The starting design is an 87-residue minibinder that lays its first helix and first strand against an ACT domain-containing protein from Candidatus Desantisbacteria. Every structure and binding verdict here is computed, not measured.

Target sequence: MVNARLGKEVYVETPDEVGMLAKISTVLAGAGINIQAICGYGEGGKAKFRIVTSDNKKTMDTLKPLKFTMKEQEIVFLELEDKTGAISEVCRKLSSEKANLTHIYGTTSSISGKSLLIISSNDNVKIAKLFV

Starting binder: SLEEDKEFAFNLFDEVYEEFEKVGNISEMEPKAEKGGLPYVKVKVNADEKDAKKAAEKVKKKLGVEYKMKKEGDDLVFTLKKKKKSN

Folding the sequences together gives this model.
Amino acid sequence: MVNARLGKEVYVETPDEVGMLAKISTVLAGAGINIQAICGYGEGGKAKFRIVTSDNKKTMDTLKPLKFTMKEQEIVFLELEDKTGAISEVCRKLSSEKANLTHIYGTTSSISGKSLLIISSNDNVKIAKLFV
Amino acid sequence: SLEEDKEFAFNLFDEVYEEFEKVGNISEMEPKAEKGGLPYVKVKVNADEKDAKKAAEKVKKKLGVEYKMKKEGDDLVFTLKKKKKSN
């Protein structure tokens, strides 16, 4: 079973320097903020992080003194059973509906056995509707 | 039918998104249409309560839904649901 909802991630750009992820994660942990999913990569000489947290507003407020470029970005959350073929079924549906994705990442969620996919597209409202 | 309920949930989702984006920051929004239940949309928004209720009233007027609101911290959570027909 797939549960879909619209939501938001925190997008952060930093200098492409060693230790930046540790810096961000340590600051957020000190503020009591749980990171539910994170995607980090280098692009154009910068490090870029996409972070799903327990409290995005608090996350942005907590990181603000570090003076990184930050914003919230709309995404689709898909919660699905953590079993063989679950992600493949989602991907086939996205393909058959010709969804134009900007990015996708995921994580094993918790002891509950459910996985979380985070999807961004040109039309997130449409994507969220596909899985109702 | 389930297909009609899904279509209603889609229309409701669009209207909730449109109206609530005008009044606040939507942190989460979930459409539901399941067999055996009435279609609904749940929306979590950081907004002034009066403005959010005005948005909900516009959706109610346009689509004939009912709604409930609760507070979760600094956010407001609305559940907007298709009315059950009387028999």
């Amino acid at each position: 079973m797939v549960n879909a909802r619209l939501g938001k991630e925190v997008y952060v750009e930093t200098p492409d320097e060693v230790g930046m992820l540790a810096k961000i994660s340590t600051v957020l942990a000190g503020a009591g903020i749980n990171i539910q999913a994170i995607c980090g990569y280098g692009e154009g000489g910068k490090a870029k992080f996409r972070i799903v947290t327990s409290d995005n507003k608090k996350t942005m407020d907590t990181l603000k003194p570090l003076k990184f470029t930050m914003k919230e970005q709309e995404i689709v959350f898909l919660e699905l059973e953590d079993k063989t073929g679950a992600i493949s079924e989602v991907c086939r549906k996205l393909s058959s509906e010709k969804a134009n994705l900007t990015h996708i990442y995921g994580t094993t969620s918790s002891i509950s056995g459910k996985s979380l996919l985070i999807i961004s597209s040109n039309d997130n409202v449409k994507i969220a509707k596909l899985f109702v | 039918s389930l297909e009609e309920d899904k279509e209603f949930a889609f229309n409701l989702f669009d209207e909730v998104y449109e109206e609530f984006e005008k009044v606040g920051n939507i942190s989460e929004m979930e459409p539901k249409a399941e067999k055996g239940g009435l279609p609904y949309v749940k929306v979590k928004v950081n907004a002034d309560e009066k403005d959010a209720k005005k948005a909900a009233e516009k959706v109610k007027k346009k689509l004939g839904v009912e709604y409930k609101m609760k507070k979760e911290g600094d956010d407001l959570v609305f559940t907007l649901k298709k009315k059950k027909k009387s028999n």

On the binder's helix, Phe10, Phe13 and Tyr17 cover a patch formed by target Leu6, Val125, Ala128, Lys129 and Val132, while binder Asp14 makes a salt bridge with that lysine. The binder's strand follows the target's N-terminal strand, with a backbone hydrogen bond joining binder Met29 to target Leu6.

All substitutions are in the binder. Each variant is built on and compared with the parent sequence, meaning the best design so far.

## Variant 1: position 10

Would p.Phe10Ile make the binder hold the target any differently from the parent sequence?

Prediction: Yes, more strongly.

On the binder's helix, isoleucine rests against target Lys129 and Val132 just as phenylalanine does, and binder Asp14 now also packs against Lys129. The smaller hydrophobic side chain may let the helix settle more snugly. This substitution joins the parent sequence.

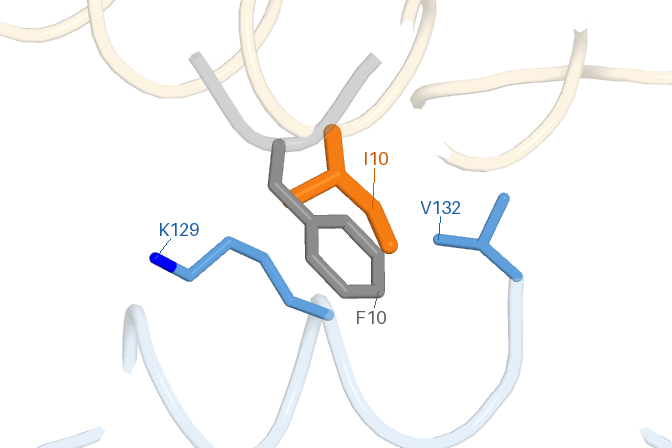
The p.Phe10Ile site with target Lys129 and Val132, showing the old side chain in gray, the new one in orange and target residues in blue. Throughout, dashed lines are the polar contacts of just the one model drawn; the discussion ignores those that don't recur across predictions.

## Variant 2: positions 13 and 74

As far as binding goes, would you regret ordering p.Phe13Val with p.Asp74Trp?

Prediction: Not really; binding is about the same.

Phe13, on the binder's helix, touches target Leu6, Val125, Ala128 and Lys129, whereas valine reaches only Lys129. In a binder loop, Asp74 grazes target Lys57, and tryptophan finds no lasting contact. The ring at position 13 seems dispensable, although the two substitutions could offset each other. Neither is kept.

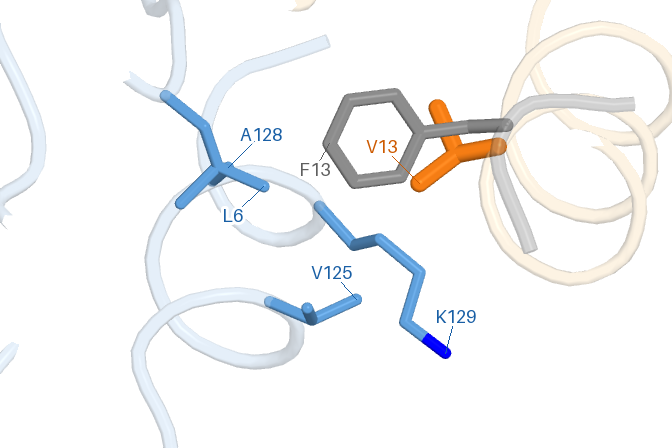
The p.Phe13Val site with target Leu6, Val125, Ala128 and Lys129.

## Variant 3: position 6

Would the p.Lys6Arg variant bind more weakly than the parent sequence, or more strongly?

Prediction: Probably neither; they are roughly equal.

Lys6, early in the binder's helix, leans on Val132, the last residue of the target chain shown. Arginine preserves that contact and the positive charge, and its added hydrogen bond to the Val132 backbone brings no evident benefit. Lysine stays.

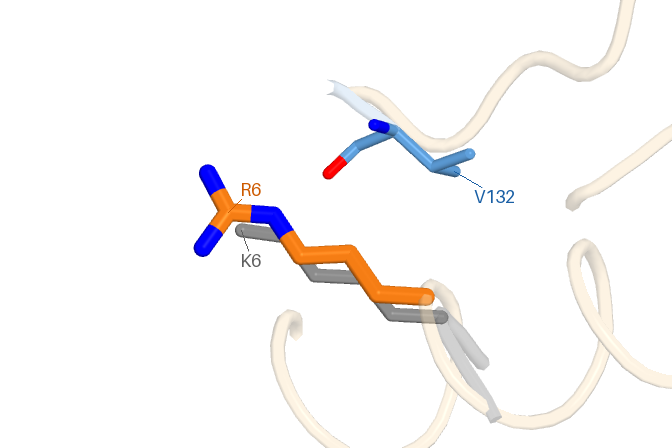
The p.Lys6Arg site with target Val132.

## Variant 4: positions 9 and 31

Is p.Ala9Trp with p.Pro31Ile expected to increase affinity?

Prediction: No; a decrease is expected.

Ala9 on the binder's helix brushes target Val132, while tryptophan makes no stable contact. On the strand, Ile31 meets Val132 as proline does. Binder Lys6 gains a hydrogen bond to the Val132 backbone, but binder Glu28 loses its salt bridge with target Arg5, and binder Lys32 its hydrogen bond to target Asn3. A disturbed strand may be the cause, though either substitution could be responsible. Both are dropped.

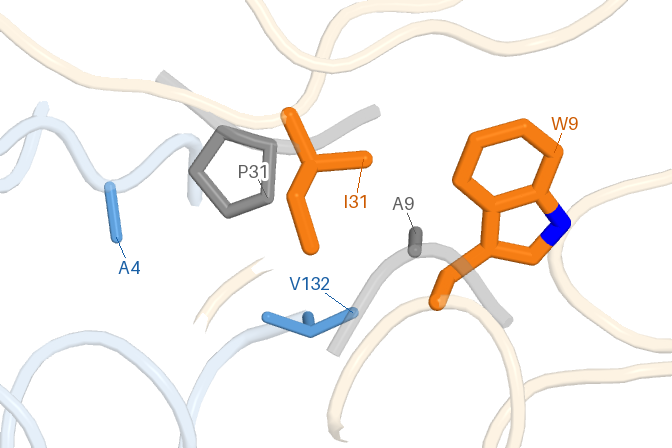
The p.Pro31Ile and p.Ala9Trp sites with target Ala4 and Val132.

## Variant 5: positions 9 and 27

True or false: p.Ala9Ser with p.Ser27Asp strengthens binding?

Prediction: False; binding is essentially unchanged.

Binder position 9 still only skims target Val132. On the binder's strand, Ser27 lightly touches target Leu6, Gly7 and Lys8, whereas aspartate forms a salt bridge with target Lys57 and sits near the like charge of target Glu72. Binder Asn25 also loses its hydrogen bond to Lys8. Gains and costs may cancel, and the parent sequence stands.

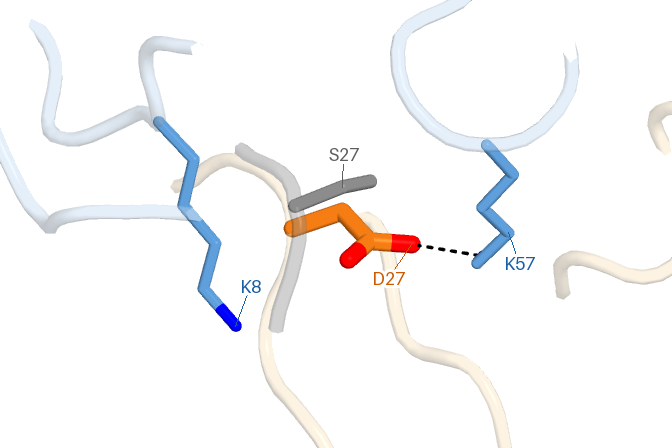
The p.Ser27Asp site with target Lys8 and Lys57.

## Variant 6: position 6

Would p.Lys6Glu change how tightly the binder holds the target?

Prediction: Yes, it binds more weakly.

Glutamate hardly reaches target Val132, which lysine lies against, and binder Ile26 loses its backbone hydrogen bond to target Lys8. A shorter, negative side chain plausibly suits this spot poorly, since the end of the modelled target chain can also carry a negative charge. Lysine is retained.

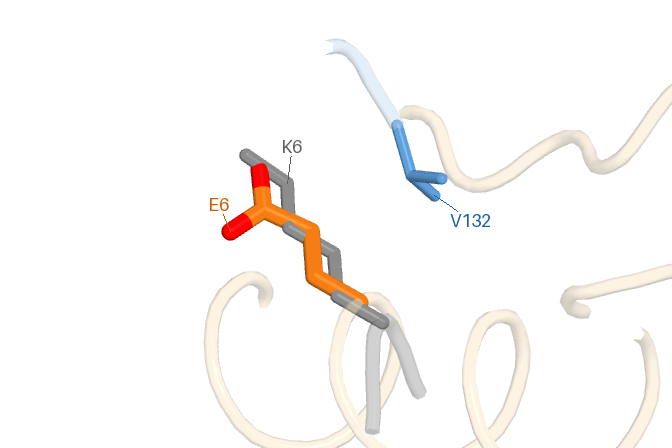
The p.Lys6Glu site with target Val132.

## Variant 7: position 29

Is p.Met29Ser an order you would regret, in terms of binding?

Prediction: Not really; binding stays level.

Like methionine, serine at this strand position contacts target Leu6 and pairs with its backbone. That hydrogen bond needs no particular side chain, which may explain the tolerance. The substitution is not carried forward.

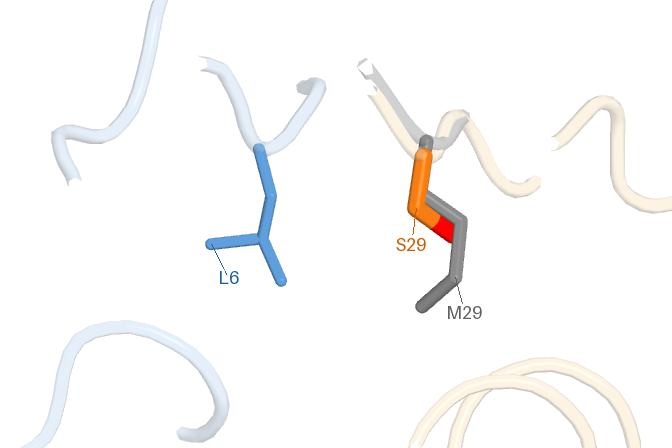
The p.Met29Ser site with target Leu6.

## Variant 8: position 33

Would p.Ala33Tyr give weaker or stronger binding than the parent sequence?

Prediction: Probably neither; the two are comparable.

Ala33, in a binder loop, is only just in reach of target Val132. Tyrosine lies against that valine and hydrogen bonds to its backbone, but binder Lys32 loses its bond to target Asn3. This looks like an even trade, and alanine stays.

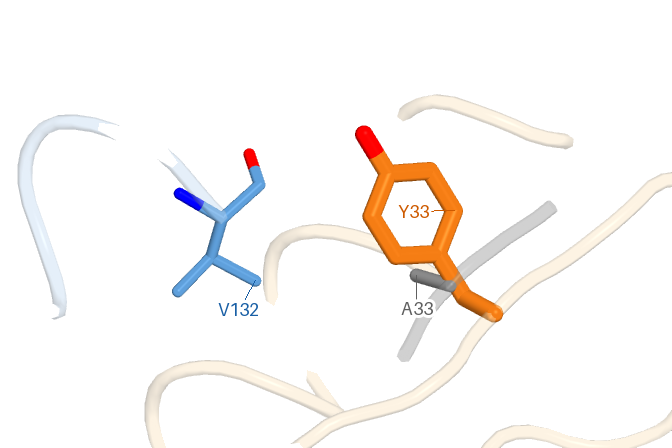
The p.Ala33Tyr site with target Val132.

## Variant 9: position 6

Should p.Lys6Phe raise affinity for the target?

Prediction: No; a large decrease is expected.

Lysine sits against target Val132, but with phenylalanine the binder cannot be placed reliably, so there are no new contacts to interpret. With arginine tolerated and glutamate unfavorable, this helix position appears to prefer a long, flexible, positive side chain. The variant is set aside.

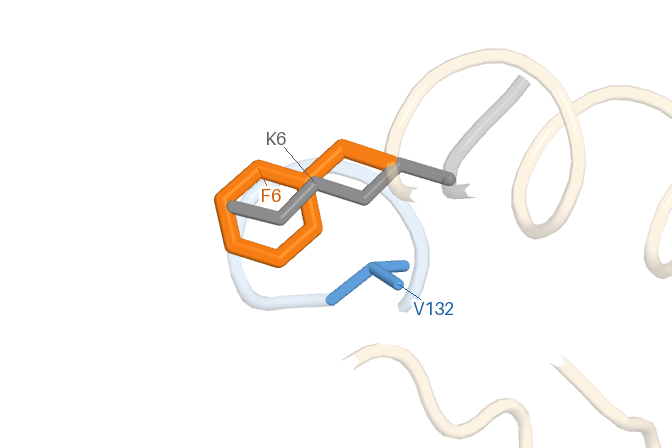
The p.Lys6Phe site with target Val132.

## Variant 10: positions 6 and 9

True or false: p.Lys6Leu with p.Ala9Phe tightens binding?

Prediction: False; binding gets much weaker.

In the parent sequence, both helix residues lie by target Val132, with Ala9 scarcely touching it. The variant has no dependable bound arrangement. Losing the positive charge fits the other results at position 6, but added bulk at position 9 could also contribute. Neither substitution is kept.

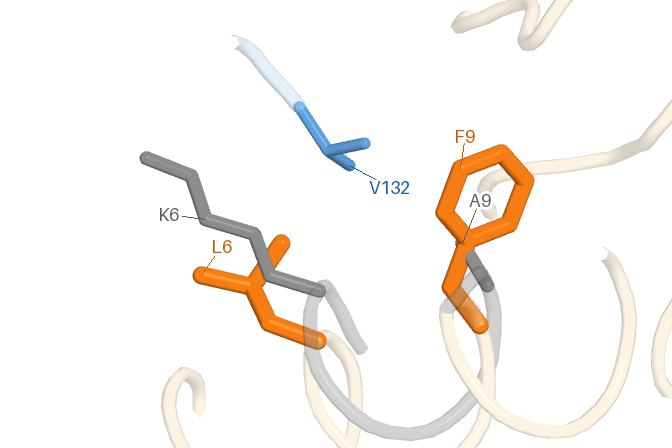
The p.Lys6Leu and p.Ala9Phe sites, overlaid on the pose of the parent sequence, with target Val132.

## Variant 11: positions 28 and 32

Would p.Glu28Met with p.Lys32Arg bind any differently from the parent sequence?

Prediction: No, essentially no differently.

On the binder's strand, Met28 still touches target Arg5 but cannot form glutamate's salt bridge. Arg32 rests on target Asn3 without lysine's hydrogen bond. Binder Phe13 also loses contact with target Ala128, and binder Tyr17 its hydrogen bond to target Glu74. The contacts do not explain why these losses cost so little. The parent sequence is unchanged.

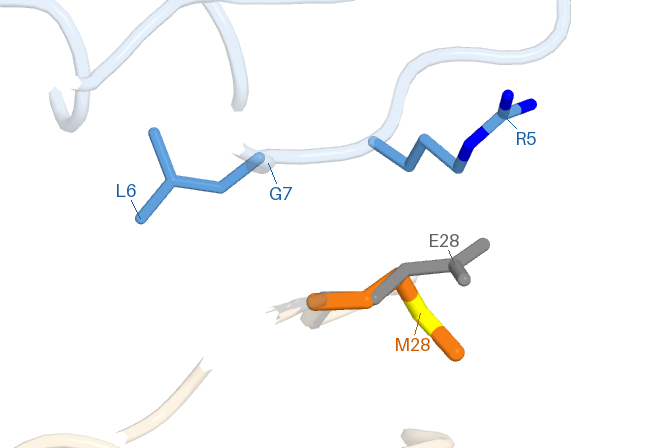
The p.Glu28Met site with target Arg5, Leu6 and Gly7.

## Variant 12: positions 28 and 29

Would you regret ordering p.Glu28Leu with p.Met29Asp, judging by binding?

Prediction: Probably; binding gets worse.

Binder position 28 gives up its salt bridge with target Arg5 and takes over the backbone pairing with target Leu6, leaving Asp29 only grazing target Ala4 and Arg5. Binder Glu30 now pairs with Ala4, and binder Ser27 hydrogen bonds to Arg5. The strand appears to slip by one residue, perhaps pulling on the binder's helix: Ile10 no longer packs against target Lys129 or Val132, nor Asp14 against Lys129. Both substitutions are dropped.

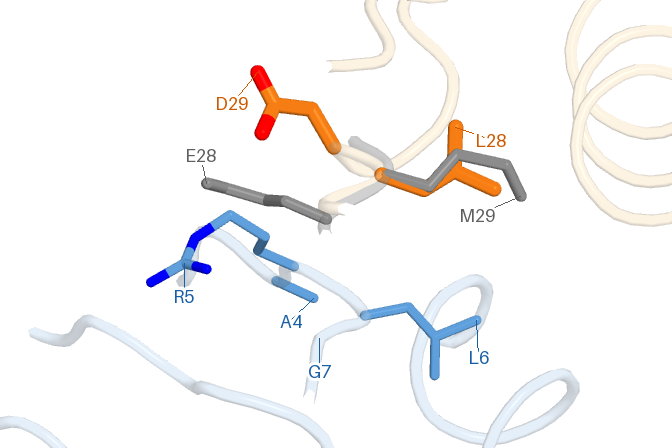
The p.Glu28Leu and p.Met29Asp sites with target Ala4, Arg5, Leu6 and Gly7.

## Variant 13: position 14

Would the p.Asp14Val variant bind more weakly or more strongly than the parent sequence?

Prediction: Far more weakly, most likely.

Asp14 on the binder's helix both lies against target Lys129 and forms a salt bridge with it. Valine keeps the contact but has no charge, and binder Lys32 also loses its hydrogen bond to target Asn3. The charge pairing therefore seems to be what matters here. Aspartate stays.

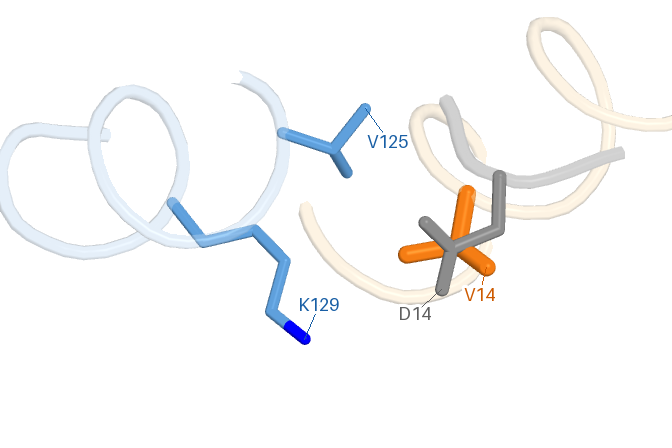
The p.Asp14Val site with target Val125 and Lys129.

## Variant 14: positions 13 and 29

Is p.Phe13Ile with p.Met29Leu expected to increase affinity?

Prediction: Yes, an increase is expected.

Ile13 on the helix touches only target Lys129, giving up phenylalanine's contacts with target Leu6, Val125 and Ala128. Leu29 on the strand keeps methionine's packing and backbone bond with Leu6. Binder Tyr17 gains packing against target Glu74, while binder Asp14 loses packing against Lys129 but keeps the salt bridge.

The contacts do not clearly explain the gain. The two branched side chains may fit better together, but neither is tested alone. Both join the parent sequence.

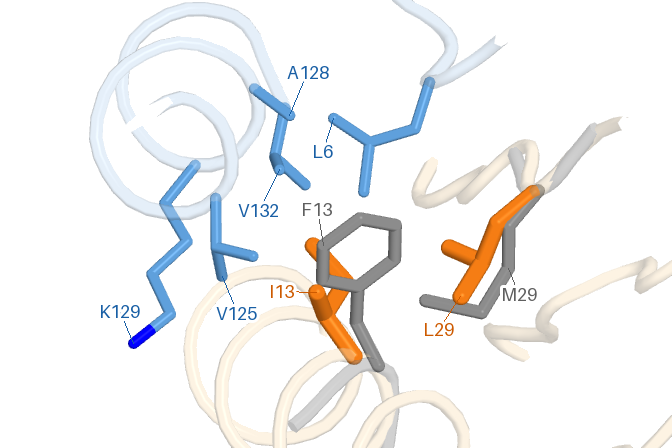
The p.Phe13Ile and p.Met29Leu sites with target Leu6, Val125, Ala128, Lys129 and Val132.

## Variant 15: position 74

True or false: p.Asp74Ala strengthens binding?

Prediction: False; binding is much the same.

Aspartate in this binder loop makes only glancing contact with target Lys57, and alanine has no persistent partner. As with tryptophan earlier, the position seems too peripheral to matter. The substitution is not kept.

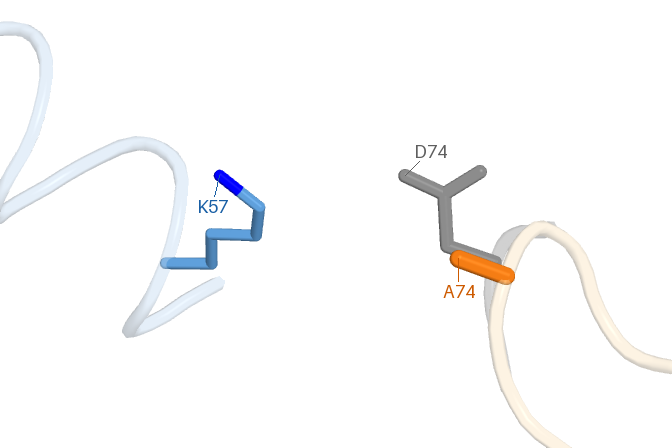
The p.Asp74Ala site with target Lys57.

## Variant 16: position 31

Would p.Pro31Ile on its own alter binding relative to the parent sequence?

Prediction: Yes, binding is much weaker.

Pro31 on the binder's strand sits against target Val132, whereas isoleucine merely brushes it and target Ala4. Binder Lys32 loses its hydrogen bond to target Asn3, as it does in the earlier variant with this substitution. Proline's ring restricts the backbone and may hold this stretch in a suitable shape. Proline stays.

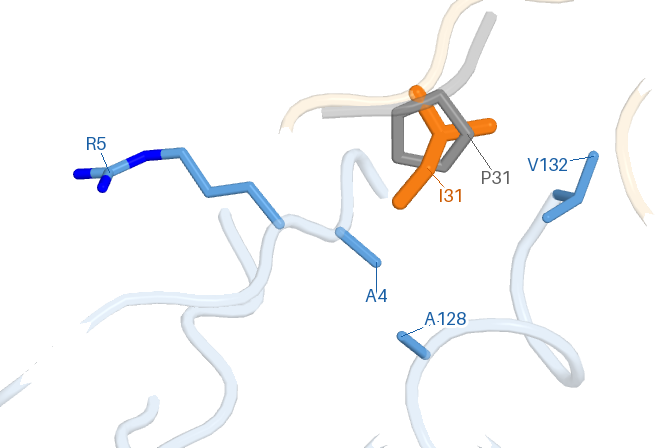
The p.Pro31Ile site with target Ala4, Arg5, Ala128 and Val132.

## What the predictions favor

The best design is variant 14, carrying p.Phe10Ile, p.Phe13Ile and p.Met29Leu. It is predicted to bind far better than the starting design, and its interface is modelled with confidence.

Final binder: SLEEDKEFAINLIDEVYEEFEKVGNISELEPKAEKGGLPYVKVKVNADEKDAKKAAEKVKKKLGVEYKMKKEGDDLVFTLKKKKKSN

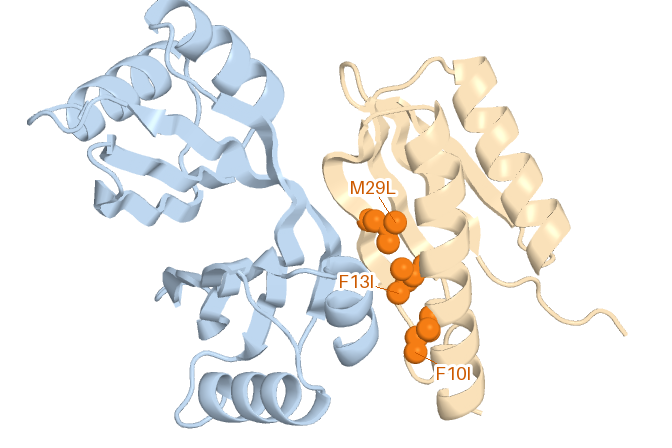
The whole final complex, with the target in pale blue, the binder in pale orange and the side chains that differ from the start as orange spheres.

On the binder's helix, the predictions favor lysine or arginine at position 6 beside target Val132, and aspartate at 14 paired with target Lys129. Between them, they prefer isoleucine to phenylalanine at 10, and also at 13 when accompanied by Leu29. Binder Tyr17 contacts target Leu6, Glu74 and Val125, though no alternative is tested.

On the binder's strand, they favor backbone pairing between position 29 and target Leu6, and proline at 31 against target Val132. Extra polar contacts from binder positions 27 and 33, or changes at 74, show no computed benefit in these variants. The changes to avoid are an acidic or hydrophobic residue at 6, loss of the charge at 14, isoleucine at 31, and Leu28 combined with Asp29. Large aromatic residues at 9 are also suspect, although they appear only alongside other substitutions.